Scientist: The target is a putative beta-lactamase-inhibitor-like PepSY-like domain-containing protein from Brachyspira: MKKIICTILTLSVLSIYAYGASIALSEVPSKAIAFADKYFADYYLYRATEMGGSYSLIFKGGLKIYVNSNGEWRTVDGGGEEISIAYVEDKVRNAIKKEFPDEKVISIKKNSKNYDIEFKSRRKIAVDLEGNITKKGRW

The starting nanobody, numbered sequentially along its chain, is: EVQLVESGGGLVQTGGSLRLSCTASGSISRFAQIGWYRQVPGTQYELVAGITYNFRTEYEDSVKGRFTISRDNAKNTLYLQMNSLKPEDTGMYYCAGLDRATGRESWGQGTQVTVSS

Backbone model:
């Protein structure tokens, strides 16, 4: 019994570290707040966490935005719901619309040379800065 | 910096109503979002009700249907109508807004709501 309780407590602690510590919204870099205001103004930001110099913005309705130490977005996670990608380069956005006009983007991750995108269908792609698309996972 | 001042707290019996007001020293429309937060001893601040710049509202599940948030941009005032109050609604209620330009929060001093059995 005590070993099981200690194991459960250990997993709870790891979960806390994975999400980081709660911080005041005023401690979030202003660039991240400006990004959320510009592209996600319909969502209420109610919590922020910090871990290792990176930040998570947590919104009512399941939207989460992960940003780096400078407040630059790295992941927008819709919690299973469609998200705007108006903030990505025209070539990338247009390539996605052209190739997948009926798909709804629910998650996007910005990497150094491309984007990882998940659709509501649970299909995944990578798109580089020139708009070249690689299908990933299940198609 | 916009200052926020709450009023309207007090002692009320279970089932009663209160209306909280939060008046801004400048334009309330400068906030990307503004809302009511409460703190109960031993807890962090929790969002009770919030409203965005474009008037979308959010509510904590336990207050849905009982509380109504609204704002009057002409009066630079945020309201919380609190109906069917329960003892678990007891706490210090704060008005707080997130400034669109600076990314900083403005917090009021709080107003106490106490709901007796």

Colleague: All structures and outcomes here are computed, not measured, with each effect judged by comparing predicted interfaces.

Scientist: What does the first swap, I34F in the binder's CDR1, do?

Colleague: It is predicted to impair binding. I34 only grazes target Y44, and with phenylalanine the nanobody has no reliable placement. This side chain usually points into the nanobody's core, so a ring may disturb the loop's support.

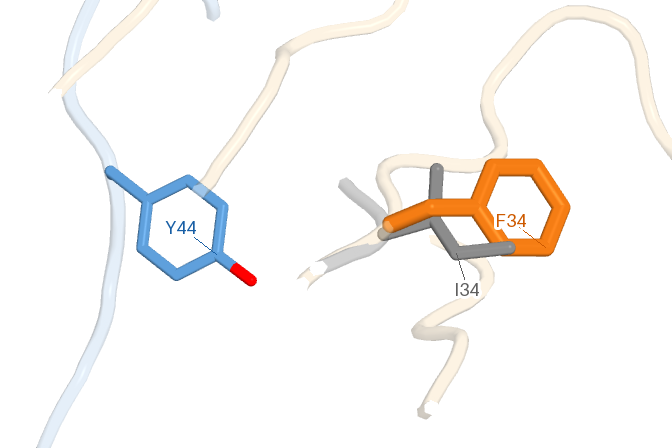
I34F laid onto the earlier pose near target Y44, with the old side chain gray, the new one orange and target residues blue. Dashes in these pictures mark polar contacts in a single prediction; the discussion ignores those that don't recur across predictions.

Scientist: And G35V, next door?

Colleague: Predicted binding is greatly reduced. The backbone of G35 hydrogen-bonds to target Y44, while the valine variant has no dependable pose. Glycine probably leaves room for the tyrosine to approach the backbone.

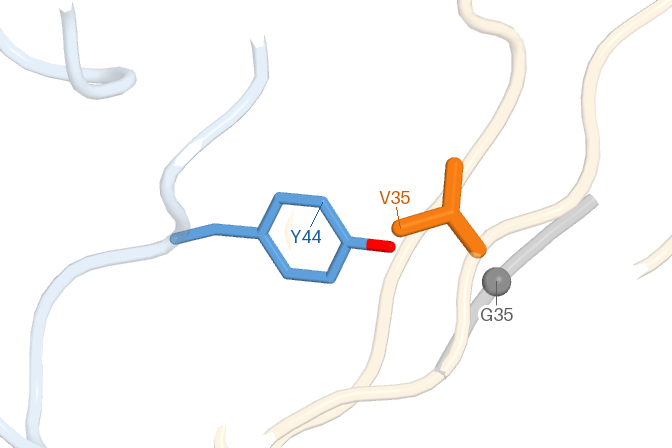
G35V laid onto the earlier pose, with target Y44.

Scientist: What about I34R?

Colleague: That is predicted to impair binding, and again the placement is uncertain. Isoleucine's faint contact with target Y44 explains little, but a charged chain, like a ring, may fit poorly in an inward-facing site. The starting design stays.

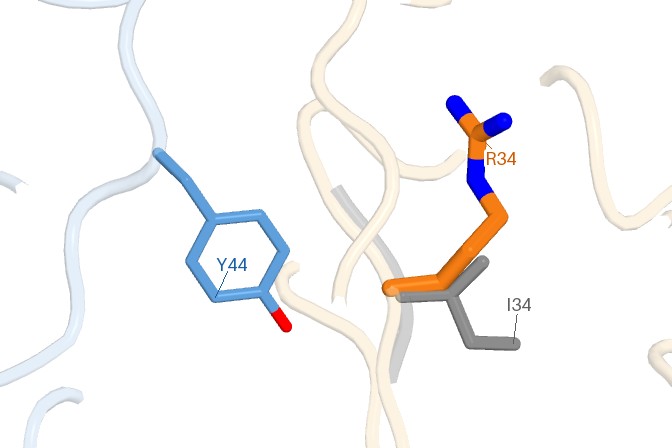
I34R laid onto the earlier pose, with target Y44.

Scientist: The next round pairs R56K and E58Y in CDR2. How does it fare?

Colleague: Predicted binding is improved, making this the best design so far. K56 rests against target D42, as the arginine did. Y58 keeps the glutamate's contacts with target Y44 and K60, reaches Y43 too, and hydrogen-bonds to the backbone of D42. The pose shifts, and binder E105 loses its hydrogen bond to the backbone of target L25. A ring with a hydroxyl plausibly suits this aromatic, polar loop, though neither swap is tested alone.

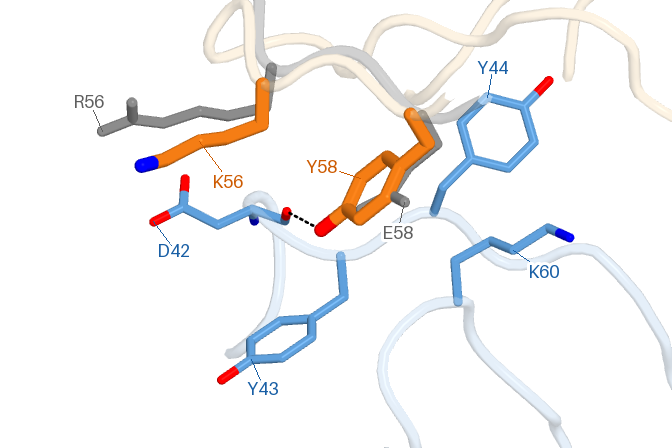
E58Y and R56K with target D42, Y43, Y44 and K60.

Scientist: On top of those, what does G103Y do in CDR3?

Colleague: It is predicted to improve binding greatly and is carried forward. Glycine only skims target L25, S26 and I33. With a shift in pose, tyrosine lies along the target helix over S30, I33, A34 and D37, and hydrogen-bonds to D37. The ring likely covers nonpolar surface that glycine leaves bare, while its hydroxyl suits the acidic edge.

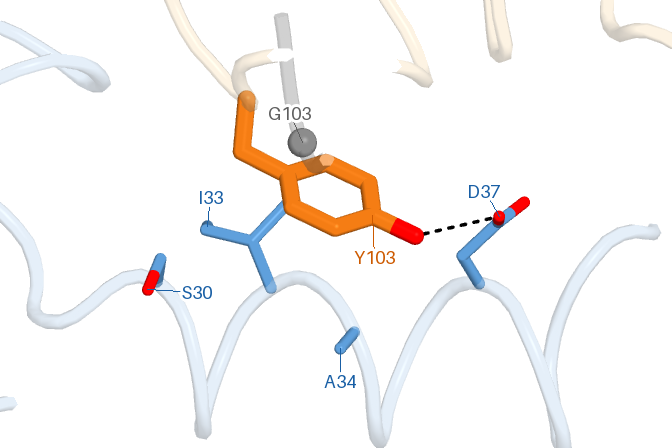
G103Y with target S30, I33, A34 and D37.

Scientist: Suppose we combine I51L in CDR2 with Y103I.

Colleague: Predicted binding is sharply reduced. Position 51 hardly meets target Y44 with either residue. I103 still touches target S30 and I33, but loses A34 and D37, hydrogen bond included. Its shorter reach is the likelier cause, though I51L could contribute.

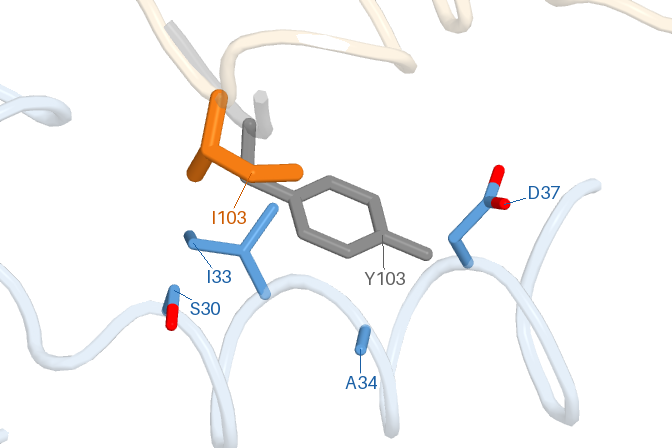
Y103I with target S30, I33, A34 and D37.

Scientist: What happens with Q33M in CDR1?

Colleague: It is predicted to impair binding severely. Glutamine sits against target Y44 and L45 and hydrogen-bonds to the L45 backbone. Methionine keeps the packing but lacks the amide for that bond, and binder Y103 also loses its hydrogen bond to target D37. Similar length seems insufficient here.

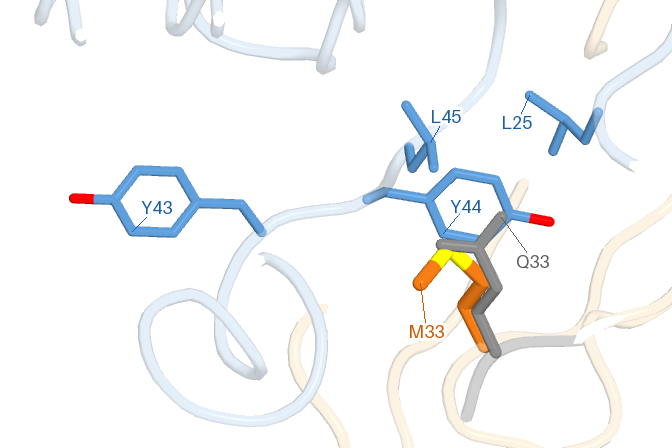
Q33M with target L25, Y43, Y44 and L45.

Scientist: And G35L together with Y58W?

Colleague: Predicted binding is greatly reduced. G35 had its backbone bond to target Y44, and Y58 its contacts with D42, Y43, Y44 and K60, but the variant cannot be placed with confidence. Given the valine result, I suspect crowding at 35; tryptophan's own effect is unknown.

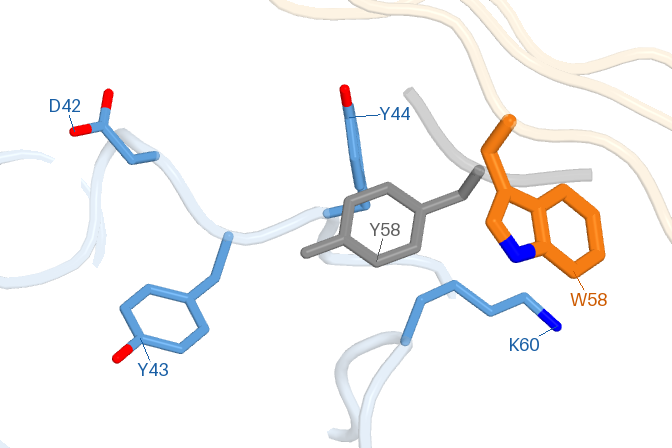
Y58W with target D42, Y43, Y44 and K60.

Scientist: How about Q33V?

Colleague: This is predicted to impair binding heavily. Valine touches target Y44 but loses L45 and the bond to its backbone, while binder Y103 comes away from target D37. Both replacements at 33 lack the amide, which suggests that it anchors the interface.

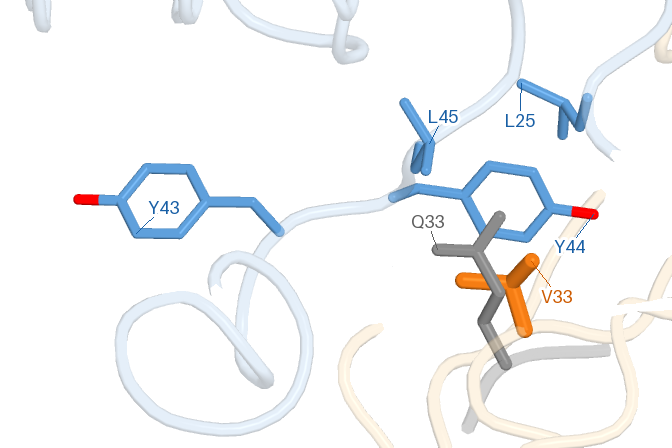
Q33V with target L25, Y43, Y44 and L45.

Scientist: What does G50L do, at the start of CDR2?

Colleague: Predicted binding is essentially unchanged. Leucine presses against target Y44, which glycine only brushes, and the pose shifts. Binder Y58 gains a hydrogen bond to the Y44 backbone, and binder L98 and Y103 reach target L25. However, binder G35 and framework Y37 lose their hydrogen bonds to Y44, and framework L47 leaves target K60. Gains and losses appear to cancel, and G50 stays.

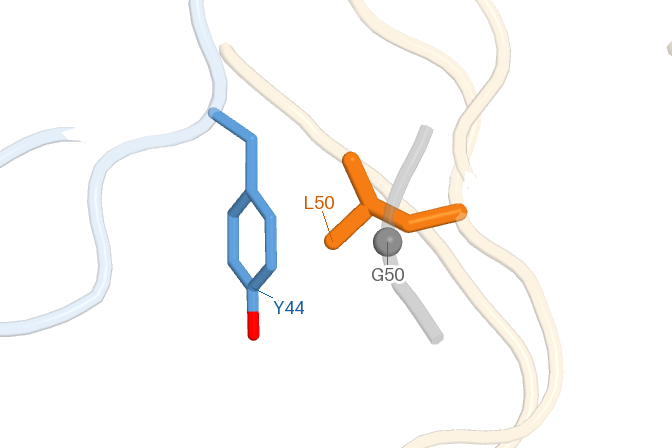
G50L with target Y44.

Scientist: And L98A in CDR3?

Colleague: Predicted binding is reduced. Leucine makes a hydrophobic contact with target I33, whereas alanine holds no lasting contact. Binder Y103 trades target A34 and D37 for L25 and L45, so leucine may also help position that ring.

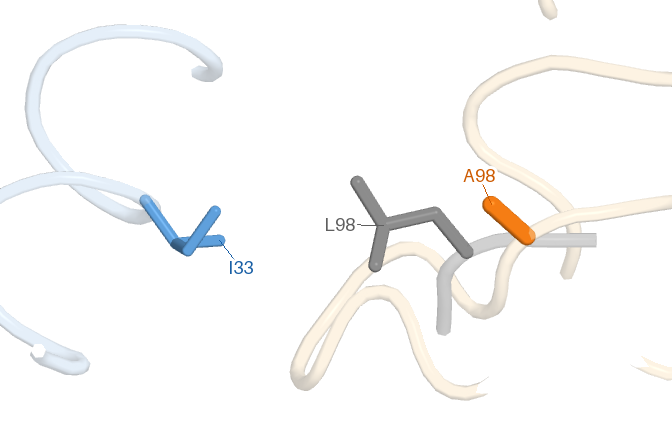
L98A with target I33.

Scientist: Further along that loop, what about E105I?

Colleague: It is predicted to impair binding. In the best design so far, E105 lies against target L25, and its backbone hydrogen-bonds to S26. Isoleucine keeps the L25 contact but loses the bond. Binder Y53 newly touches target A41, apparently without compensating.

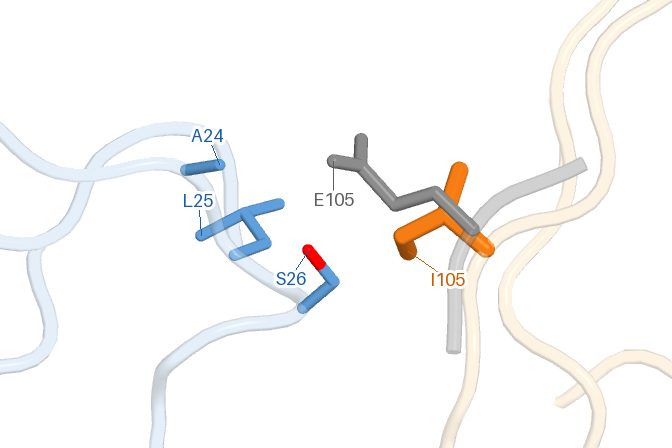
E105I with target A24, L25 and S26.

Scientist: What is the outcome for Y103N?

Colleague: Predicted binding is much reduced. Of tyrosine's contacts along the helix, asparagine retains only target I33. Binder T52 loses target Y44 and binder L98 loses I33, although Y53 gains target A41. A short polar side chain probably cannot span this surface.

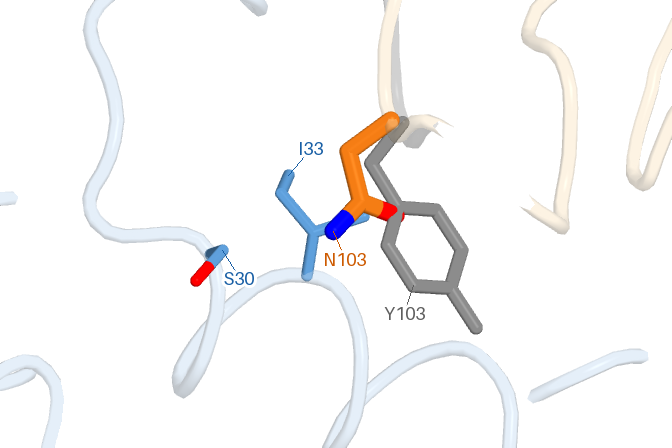
Y103N with target S30 and I33, the old binder laid onto the new pose.

Scientist: And R100K with Y103E, both in CDR3?

Colleague: The pair is predicted to impair binding. R100 forms a salt bridge with target D37, which lysine scarcely reaches. E103 covers target S30, I33 and A34, but brings a negative charge close to D37 where tyrosine offered a hydrogen bond. Binder L47 gains target Y46, while Y58 loses target Y43. Both swaps look unfavorable beside an aspartate, but their effects can't be separated.

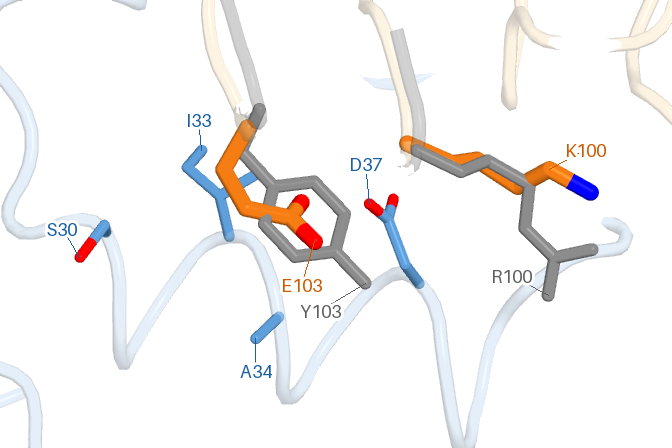
Y103E and R100K with target S30, I33, A34 and D37.

Scientist: What about Y103R alone?

Colleague: Predicted binding is reduced. Arginine spans target S30, I33 and A34 and hydrogen-bonds to S30, yet misses D37 despite the opposite charge. Length seems to help here, since the variants that still reach A34 lose less than those with isoleucine or asparagine, but none matches tyrosine.

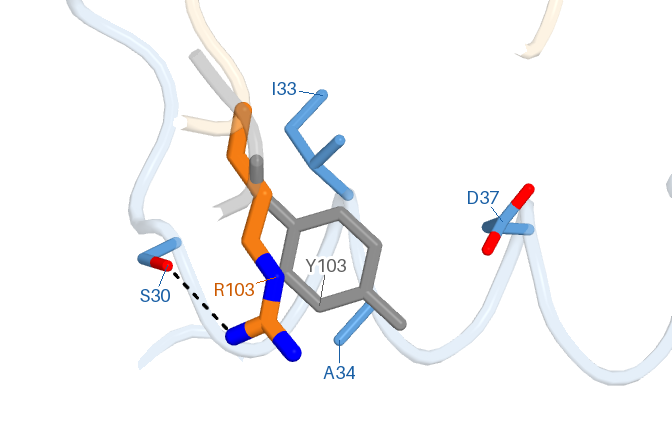
Y103R with target S30, I33, A34 and D37.

Scientist: How does E105V fare?

Colleague: It is predicted to impair binding. Valine keeps both the target L25 contact and the backbone bond to S26, while binder Y103 loses its hold on target D37. Losing the S26 bond therefore can't explain both results at 105. Perhaps branching next to the backbone, shared by valine and isoleucine, disturbs the loop.

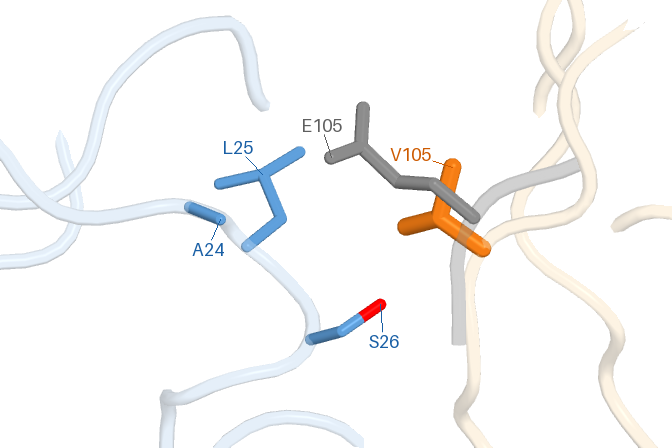
E105V with target A24, L25 and S26.

Scientist: What does Y53R do in CDR2?

Colleague: Predicted binding is improved, and this becomes the best design so far. Tyrosine has no consistent target contact. With a shift in pose, arginine forms a salt bridge with target D37, hydrogen-bonds to its backbone and rests against A41. A long, positive side chain appears well suited to this acidic end of the helix.

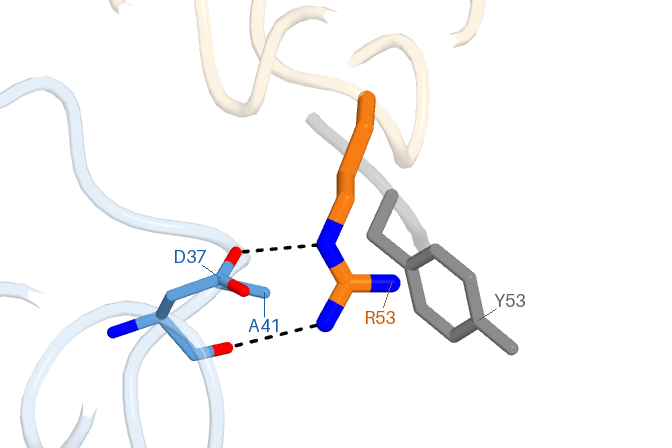
Y53R with target D37 and A41.

Scientist: And T52V in CDR2 with S106G in CDR3?

Colleague: Predicted binding is about the same, so neither is kept. T52 hydrogen-bonds to the backbone of target A41 and touches D42, Y43 and Y44. Valine, lacking the hydroxyl, keeps only D42 and Y44, and binder K56 loses D42. Position 106 has no stable contact either way. The contacts don't explain why these losses cost so little.

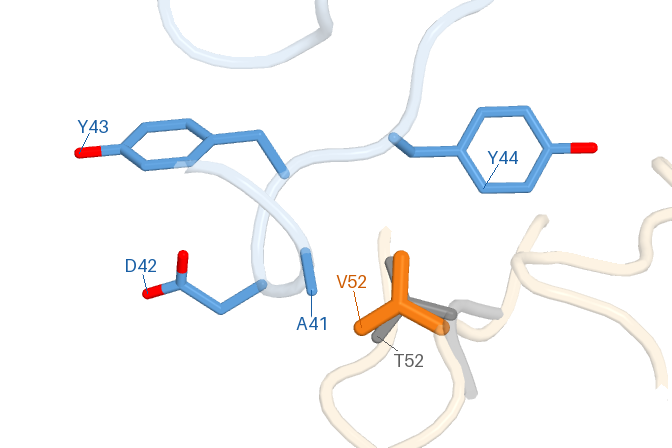
T52V with target A41, D42, Y43 and Y44.

Scientist: Which design is best overall?

Colleague: The one carrying Y53R, R56K, E58Y and G103Y. Its modelled interface is confident, and predicted binding is greatly improved over the start: EVQLVESGGGLVQTGGSLRLSCTASGSISRFAQIGWYRQVPGTQYELVAGITRNFKTYYEDSVKGRFTISRDNAKNTLYLQMNSLKPEDTGMYYCAGLDRATYRESWGQGTQVTVSS

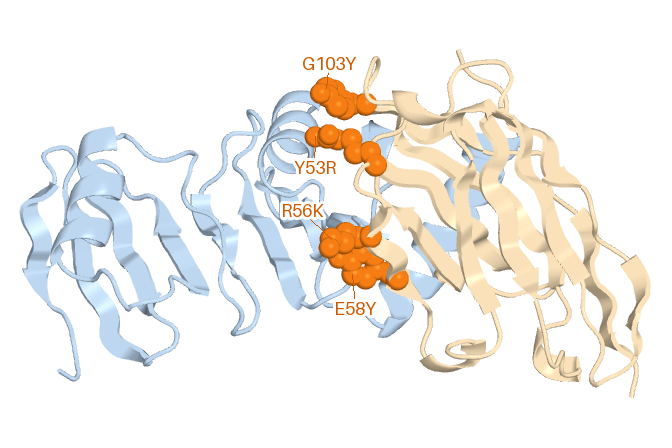
The whole final complex, with the target pale blue, the binder pale orange and side chains that differ from the start as orange spheres.

Scientist: So what does this target want from a binder?

Colleague: The predictions favor a snug site around target Y44. Binder G35 leaves room and bonds through its backbone, Y37 adds a hydrogen bond, and L47 and T52 lie alongside. Q33 supplies an amide for the target L45 backbone, and Y58, introduced together with K56, sets a ring against the same loop.

Along the target helix, they favor tyrosine at 103, leucine at 98 against I33, and arginines at 53 and 100 facing D37. In the final model, Y103 covers target S30, I33 and A34 without its earlier bond to D37, so the ring's coverage probably matters most. Glutamate is preferred at 105, beside target L25 and S26.

They argue against adding a side chain at 35, putting a ring or positive charge at 34, removing the amide at 33, shortening 98 or 103, and using isoleucine or valine at 105. Negative charge near target D37 also looks unfavorable, though it appears only in a paired swap.